# Reading an Interface: A Nanobody on a Helical Protein from *Methanosphaera*

The surface covered by this binder is a greasy groove between helices, bordered by loops that carry charged and polar groups. It belongs to the UPF0305 protein AW729_06675 from an unclassified *Methanosphaera*, and the binder is a nanobody. Everything below, structures and outcomes alike, was computed from a model's view of the interface; nothing was measured.

Target sequence: MLTEGNLTYDQLKEILQEKADEIKLDDLYELSYLFNDDVKYLPDKYGEDYRKSIVQLMIKRYNLLKNDKKSYPGLVDKDEIAKINELLNREFEDKILNKFNIIIIYTGYFLKEPIHPSSSVFAGLKSISYDGENYYCPIKKHHVENENAICKYCIAKEV

Starting binder sequence: EVQLVESGGGLVQPGGSLRLSCTASGMKYTPLLMGWYRQAPGNQRELAATITIDGDTNYADSVKGRFTISRDKNTVYLQMNSLKPEDTAVYYCHLATLSGFGASAPYWGQGTQVTVSS

A model of the two together, with the target as the first chain:
Amino acid sequence: MLTEGNLTYDQLKEILQEKADEIKLDDLYELSYLFNDDVKYLPDKYGEDYRKSIVQLMIKRYNLLKNDKKSYPGLVDKDEIAKINELLNREFEDKILNKFNIIIIYTGYFLKEPIHPSSSVFAGLKSISYDGENYYCPIKKHHVENENAICKYCIAKEV
Amino acid sequence: EVQLVESGGGLVQPGGSLRLSCTASGMKYTPLLMGWYRQAPGNQRELAATITIDGDTNYADSVKGRFTISRDKNTVYLQMNSLKPEDTAVYYCHLATLSGFGASAPYWGQGTQVTVSS
Repeated sequence: MLTEGNLTYDQLKEILQEKADEIKLDDLYELSYLFNDDVKYLPDKYGEDYRKSIVQLMIKRYNLLKNDKKSYPGLVDKDEIAKINELLNREFEDKILNKFNIIIIYTGYFLKEPIHPSSSVFAGLKSISYDGENYYCPIKKHHVENENAICKYCIAKEV
Repeated sequence: EVQLVESGGGLVQPGGSLRLSCTASGMKYTPLLMGWYRQAPGNQRELAATITIDGDTNYADSVKGRFTISRDKNTVYLQMNSLKPEDTAVYYCHLATLSGFGASAPYWGQGTQVTVSS
């Protein structure tokens, strides 16, 4: 559990990198298999592009985190520490996902990107849009209260 | 937790009609996709029809023009017209929603039998 206040972004990055070191090759294979199984019963027009893009993006971000040598000045806001702790302690039904919560944190707080790919075509998902300042996700409003979803941790705004 | 309750199956003559319904309960949100899959004896479960939260529909070629899917929030309906013996199957309600990072946490009903026979 992270302490409130006095947590720097550099310290947060180091914590995430330590947790990333616990992820093994078999875990990456299990994650890929989970997403293949997730799309098995979606219409073809939704499943193929979604699976390829989200799995590839998760692996890319994992590698970016592990190799990130940048310095990040400043303190993490106290309200954000509470949200980060909630996600780190979260237990998803598919247990492998618990190991990859660090990628959500890295994506939002360091990369400053939406969790899902902007080009994703997924079960009624319109593209995530970007207006030069903010990202907007058309499905987020439907899943803010979904306890099994990660939308509340995503930087994209509701449409 | 999440439960899918189907109704509307039965025995019908060729050319007849049935209307299936399925209500999802135990969730505080509207599923991204709901639909119907079917399984005839000896076959794999196959898509019949799906409908998204925004109303985008997808039909198997074998049912296009005869089946109409519709949706009211967490309830999905399948109007099946001009039924053929080939439509005989167990029809399973299906929904997909976000789970963790994924687009699909498949939930299934127990199935309702549709039999098309003289």

Residues are numbered sequentially along each chain. At the start, the binder's third loop (CDR3) supplied the centerpiece: Phe101 sat among the target's Phe35, Met58, Leu97, Phe100, Ile104 and Ile150. In the first loop (CDR1), Leu32 lay against target Phe122, Ile139 and His143. In the second (CDR2), Asp56 paired with target Lys45. Each round altered the best design so far, and a change was kept only if the new design ranked higher.

## Round 1: I53A/D54N

Both mutations fell in CDR2. Ile53 rested on target His142, while Asp54 made only slight contact with target Gly124 and Lys126. Introduced into the best design so far, I53A/D54N was predicted to produce a loss in binding to the target, so neither mutation was kept. The model settled on no reliable placement for the variant. Alanine offers less nonpolar surface than isoleucine, which may have contributed, but the pair cannot be separated.

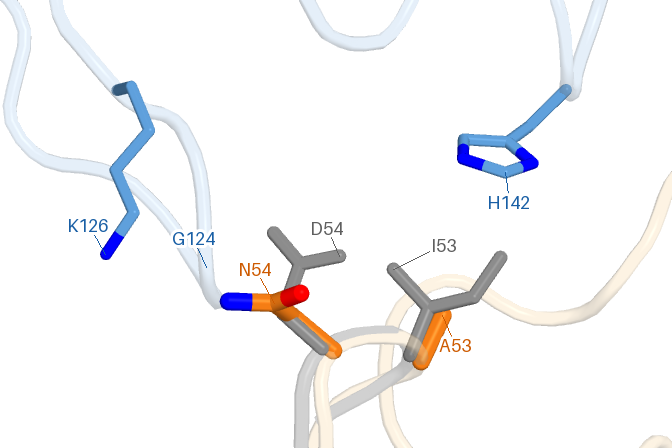
I53A/D54N laid onto the earlier design's pose, with the old side chains gray, the new ones orange and target residues Gly124, Lys126 and His142 blue. Here and below, any dashes link polar atoms that lie close in one sampled model; the discussion ignores those that don't recur across predictions.

## Round 2: G100D/S104Q

Both positions lie in CDR3. Gly100 shared a backbone-to-backbone hydrogen bond with target Asn148, and Ser104 lightly touched target Asp38 and Phe122. With G100D/S104Q, the binder was predicted to rank above the best design so far, and both mutations were carried forward. The binder shifted on the surface. The Asp100 side chain packed on target Phe92 and hydrogen-bonded to the backbone of Glu93, despite that residue's like charge. The Gln104 side chain reached the backbone of Val121 and Ala123. These new polar contacts probably helped, though the shares of the two mutations are unknown.

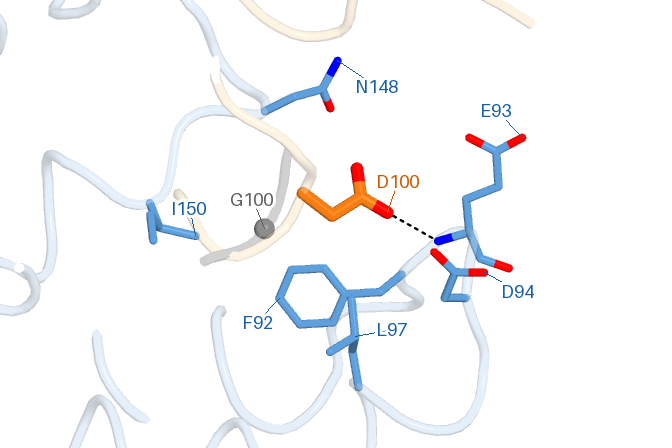
G100D beside target residues Phe92, Glu93 and Asn148.

## Round 3: D100N

This single mutation tested the new Asp100, which packed on target Phe92 and hydrogen-bonded to the backbone of Glu93. The likely effect of D100N was that binding would get much weaker, and Asp100 stayed. No dependable pose emerged for the variant. Asparagine is close to aspartate in size but lacks its negative charge, so the charge may matter here. The contacts do not show why, since the nearby Glu93 is itself negative.

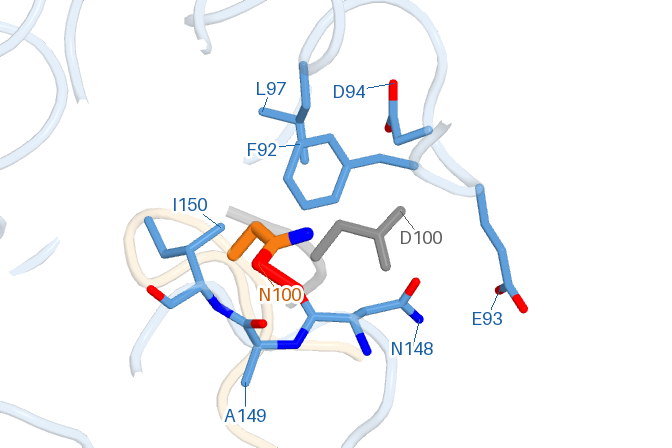
D100N beside target residues Phe92, Glu93 and Asn148.

## Round 4: Y29T/I53W

In CDR1, Tyr29 packed on target His143 and Ala149 and hydrogen-bonded through its side chain to the backbone of Ile150. In CDR2, Ile53 still lay on target His142. Introduced into the best design so far, Y29T/I53W was predicted to produce a loss in binding, and the design reverted to Tyr29 and Ile53. Trp53 gained contacts with target Gly124 and Lys141, but Thr29 touched only His142 and His143. The binder also shifted, and Phe101 lost its contact with target Phe100. Threonine's smaller side chain may have left the CDR1 site underfilled.

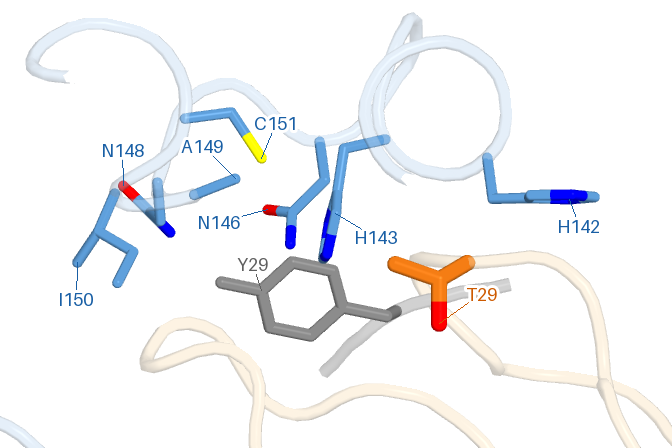
Y29T beside target residues His142, His143, Ala149 and Ile150.

## Round 5: Y29I/L98N

Tyr29 was changed again, this time together with Leu98 of CDR3, which packed on target Ile139. With Y29I/L98N, the binder was predicted to rank far below the best design so far, so both old residues remained. The variant had no trustworthy pose and hence no new contacts to read. Polar asparagine is a poor match for nonpolar Ile139, a plausible contributor, although Y29I was never tested alone.

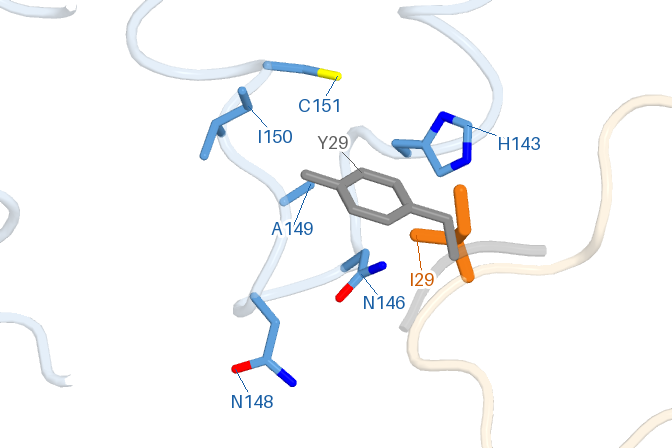
Y29I laid onto the earlier design's pose, beside target residues His143, Asn146, Ala149 and Ile150.

## Round 6: D54E/G102Y

After the shift in Round 2, Asp54 formed salt bridges with target Lys126 and Lys141 and a hydrogen bond with His142. Gly102, in CDR3, hydrogen-bonded through its backbone to target His116. The likely effect of D54E/G102Y was that binding would get weaker, and neither mutation was adopted. Again the model gave no firm placement. Glutamate keeps the negative charge, whereas tyrosine is far bulkier than glycine, so crowding at position 102 is one possible cause.

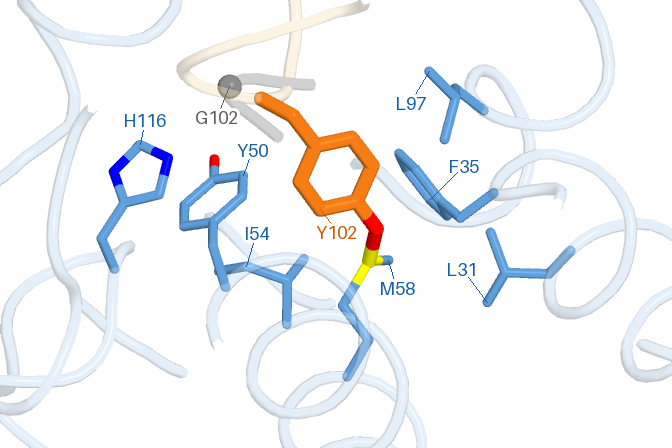
G102Y beside target residues Phe35, Tyr50, Met58 and His116.

## Round 7: Y29L/P106F

Tyr29 still made its contacts with target His143, Ala149 and the backbone of Ile150. Pro106, near the end of CDR3, packed on target Leu42. Introduced into the best design so far, Y29L/P106F was predicted to produce a gain in binding, and both mutations were carried forward. Leu29 packed on target His143, Asn146, Asn148 and Ala149. Phe106 covered Val39, Leu42 and Tyr46, and its backbone hydrogen-bonded to Asn36. The larger nonpolar surface at position 106 likely helped, but the gain belongs to the pair.

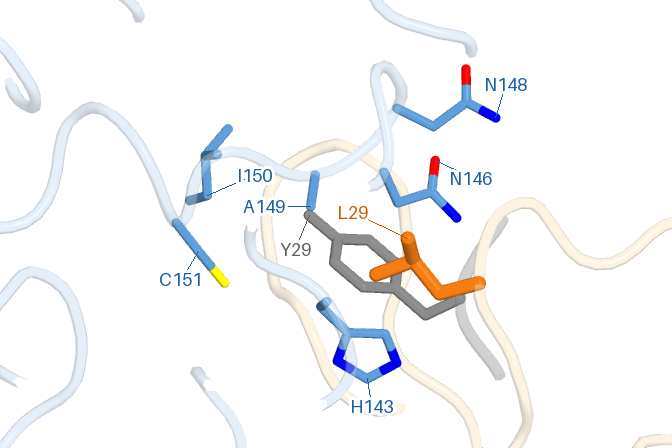
Y29L beside target residues His143, Asn146, Asn148 and Ala149.

## Round 8: L29Y/F106Y

This round restored the earlier tyrosine at position 29 and added a hydroxyl group to the ring at 106, the two residues just described. With L29Y/F106Y, the binder was predicted to rank below the best design so far, so Leu29 and Phe106 stayed. Tyr29 lost the contact with target Asn148. Tyr106 kept Val39 and Leu42 but lost Tyr46 and the backbone hydrogen bond to Asn36. The added polarity may suit this nonpolar patch less well.

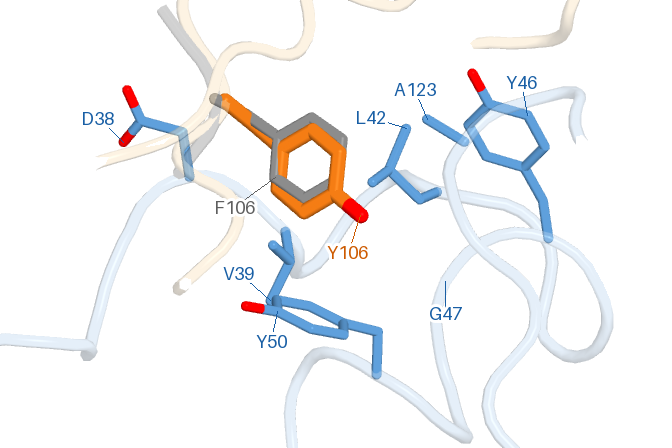
F106Y beside target residues Val39, Leu42 and Tyr46.

## Round 9: L32I

Leu32, in CDR1, packed on target Phe122, Leu125 and Ile139. The likely effect of L32I, made alone, was that binding would get stronger, and Ile32 was carried forward. It packed on Phe122 and Ile139, with no contact listed to Leu125. The contacts therefore do not explain the gain; the two side chains are equally nonpolar and differ only in shape.

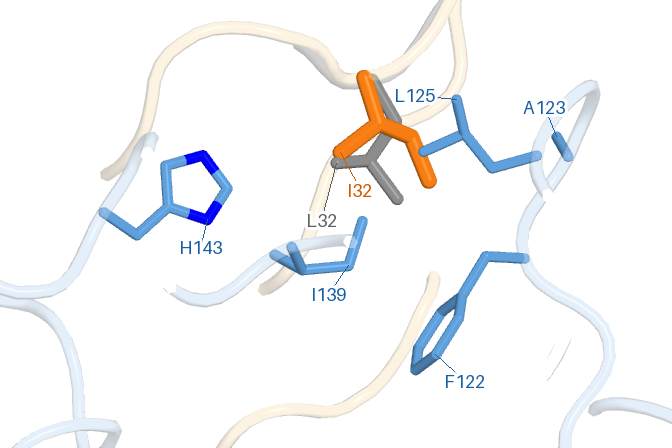
L32I beside target residues Phe122, Leu125 and Ile139.

## Round 10: I32V/L98P

Ile32 packed on target Phe122 and Ile139, and Leu98 also lay on Ile139. Introduced into the best design so far, I32V/L98P was predicted to produce a large loss in binding, and both mutations were dropped. No reliable pose was found. Valine is only slightly smaller than isoleucine, while proline stiffens the backbone, so L98P is the likelier culprit, though this remains untested.

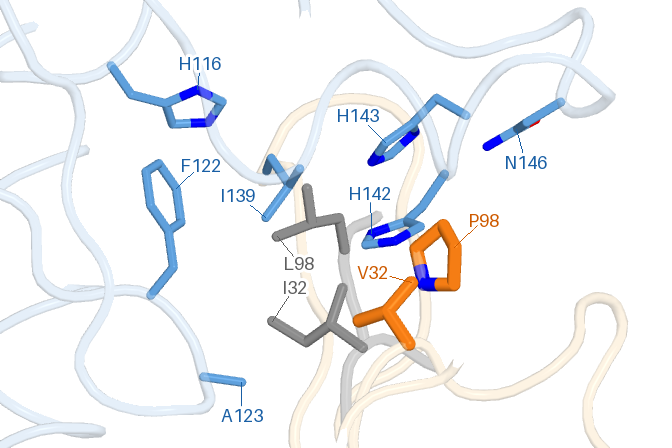
I32V/L98P beside target residues Phe122, Ile139 and His143.

## Round 11: L29Y/L33R

Leu29 held its four contacts with target His143, Asn146, Asn148 and Ala149, and Leu33, also in CDR1, packed on Ala123. With L29Y/L33R, the binder was predicted to rank far below the best design so far, which kept both leucines. Tyr29 gained side-chain hydrogen bonds to the backbone of Asn148 and Ala149. Arg33 still packed on Ala123, but put a positive charge against a small nonpolar residue with no acidic partner listed, a probable cost.

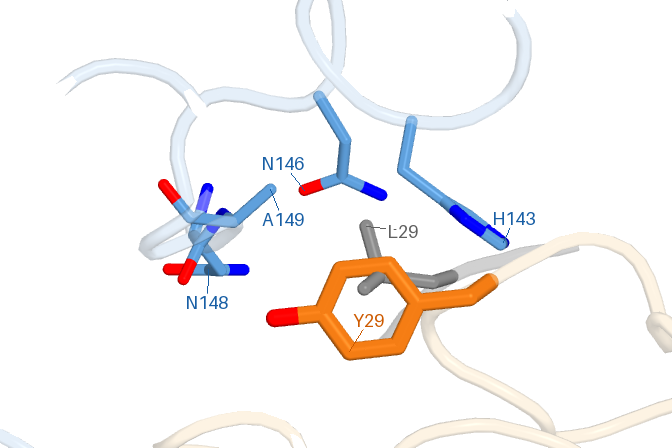
L29Y beside target residues His143, Asn146, Asn148 and Ala149.

## Round 12: L98I/A103V

Both positions lie in CDR3: Leu98 packed on target Ile139, and Ala103 on Phe35. The likely effect of L98I/A103V was that binding would get stronger, and both mutations were carried forward. Ile98 touched target Phe122 and His143 as well as Ile139, while Val103 stayed on Phe35. Broader nonpolar contact probably helped, without showing which mutation mattered more.

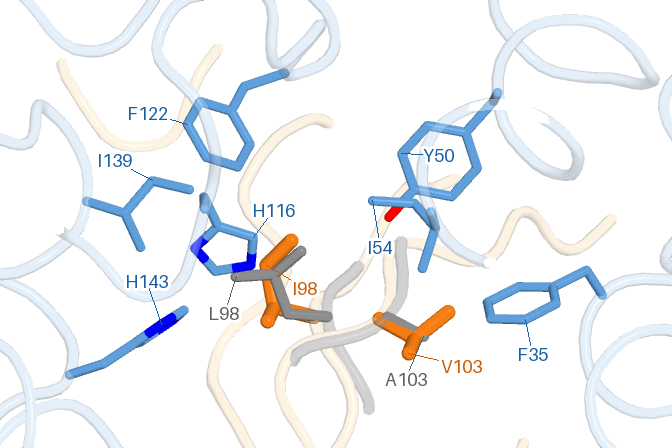
L98I/A103V beside target residues Phe35, Phe122, Ile139 and His143.

## Round 13: L33H/D54T

Leu33 packed on target Ala123; Asp54 held a salt bridge with Lys141 and a hydrogen bond with His142. Introduced into the best design so far, L33H/D54T was predicted to produce a large loss in binding, and neither mutation was kept. The binder shifted. His33 hydrogen-bonded to the backbone of Ala123, and Thr54 kept its bond to His142. Uncharged threonine cannot form the salt bridge with Lys141, which may account for part of the loss.

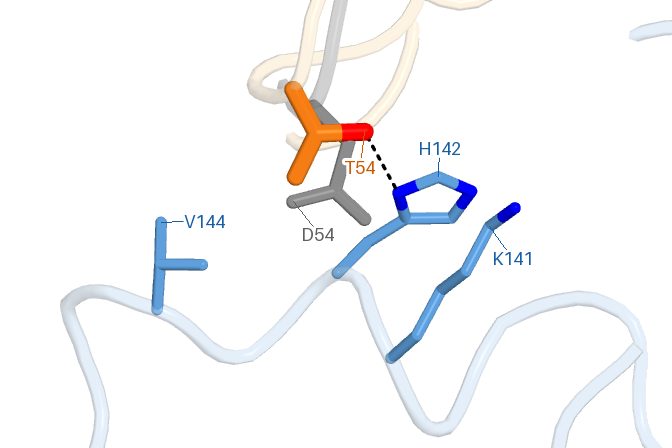
D54T beside target residues Lys141 and His142, with the old binder laid onto the new pose.

## Round 14: L33I/A96S

Leu33 packed on target Ala123, which Ala96 of CDR3 also grazed. With L33I/A96S, the binder was predicted to rank far below the best design so far, so Leu33 and Ala96 remained. Ile33 still packed on Ala123, but Ser96 had no steady contact, and neighboring Ile32 lost Phe122 and Leu125. Those losses fit the result, but do not reveal which mutation caused them.

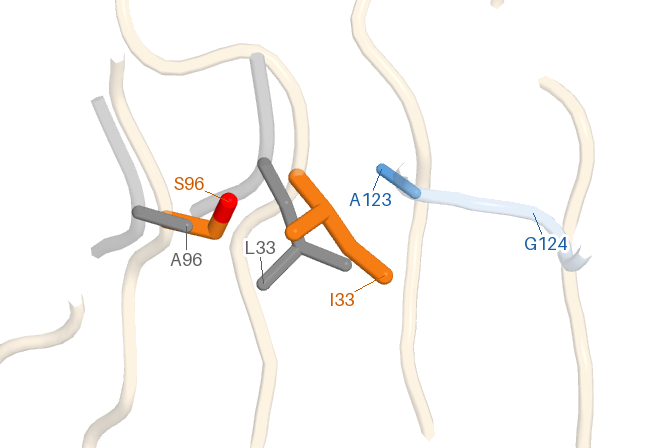
L33I/A96S beside target residues Ala123 and Gly124.

## Round 15: L29W/G102N

Leu29 packed on target His143, Asn146, Asn148 and Ala149, and the backbone of Gly102 hydrogen-bonded to His116. The likely effect of L29W/G102N was that binding would get much weaker, and both mutations were rejected. Trp29 lost Asn148. Asn102 kept the bond to His116 and added packing on His116 and Ile150, yet Ile32 and Ile98 each lost a nonpolar contact. The added bulk may have disturbed these neighbors.

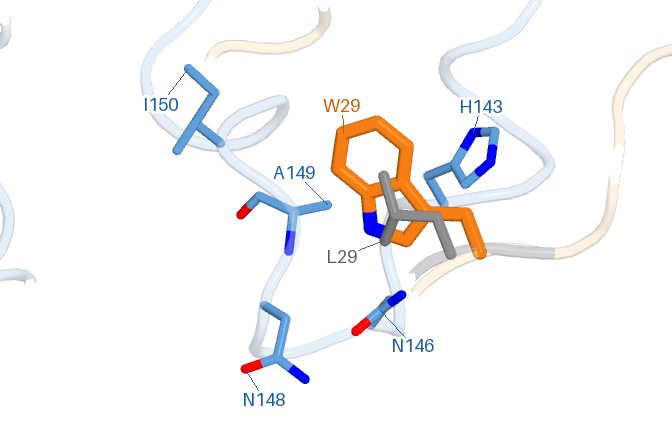
L29W beside target residues His143, Asn146, Asn148 and Ala149.

## The Final Design and Its Lessons

The best design overall was the one from Round 12, carrying Y29L, L32I, L98I, G100D, A103V, S104Q and P106F. It was predicted to rank far above the starting binder.

Final binder sequence: EVQLVESGGGLVQPGGSLRLSCTASGMKLTPILMGWYRQAPGNQRELAATITIDGDTNYADSVKGRFTISRDKNTVYLQMNSLKPEDTAVYYCHLATISDFGVQAFYWGQGTQVTVSS

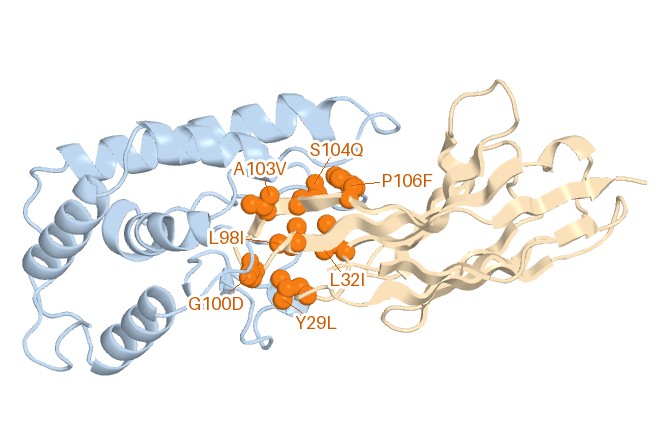
The whole final complex, with the target pale blue, the binder pale orange and the side chains that differ from the start shown as orange spheres.

The predictions favor a binder that fills this target's groove with well-fitted nonpolar side chains and reserves polar groups for its rim. Phe101 anchors the center among target Phe35's neighbors Met58, Leu97, Phe100 and Ile104, although it was never varied. Around it, isoleucine is favored at 32 and 98, against target Phe122 and Ile139. Only the change from leucine at 32 was tested alone. Phenylalanine is favored at 106, over target Leu42 and Tyr46, and leucine at 29; the evidence for both comes from paired mutations.

At the rim, Asp100 has the clearest support, since asparagine alone was predicted to be much worse. Gln104 offers side-chain hydrogen bonds to the target's backbone, but arrived together with Asp100. Asp54 suits target Lys141 and His142, and every pair that replaced it ranked lower.

The predictions advise caution with any replacement of Leu33, with side chains larger than glycine at 102, and with asparagine or proline at 98. Each of these appeared only in losing pairs, so the blame remains shared. Contact lists alone are also an incomplete guide: Ile32 ranked higher with fewer listed contacts, and Trp53 gained contacts within a pair that ranked lower.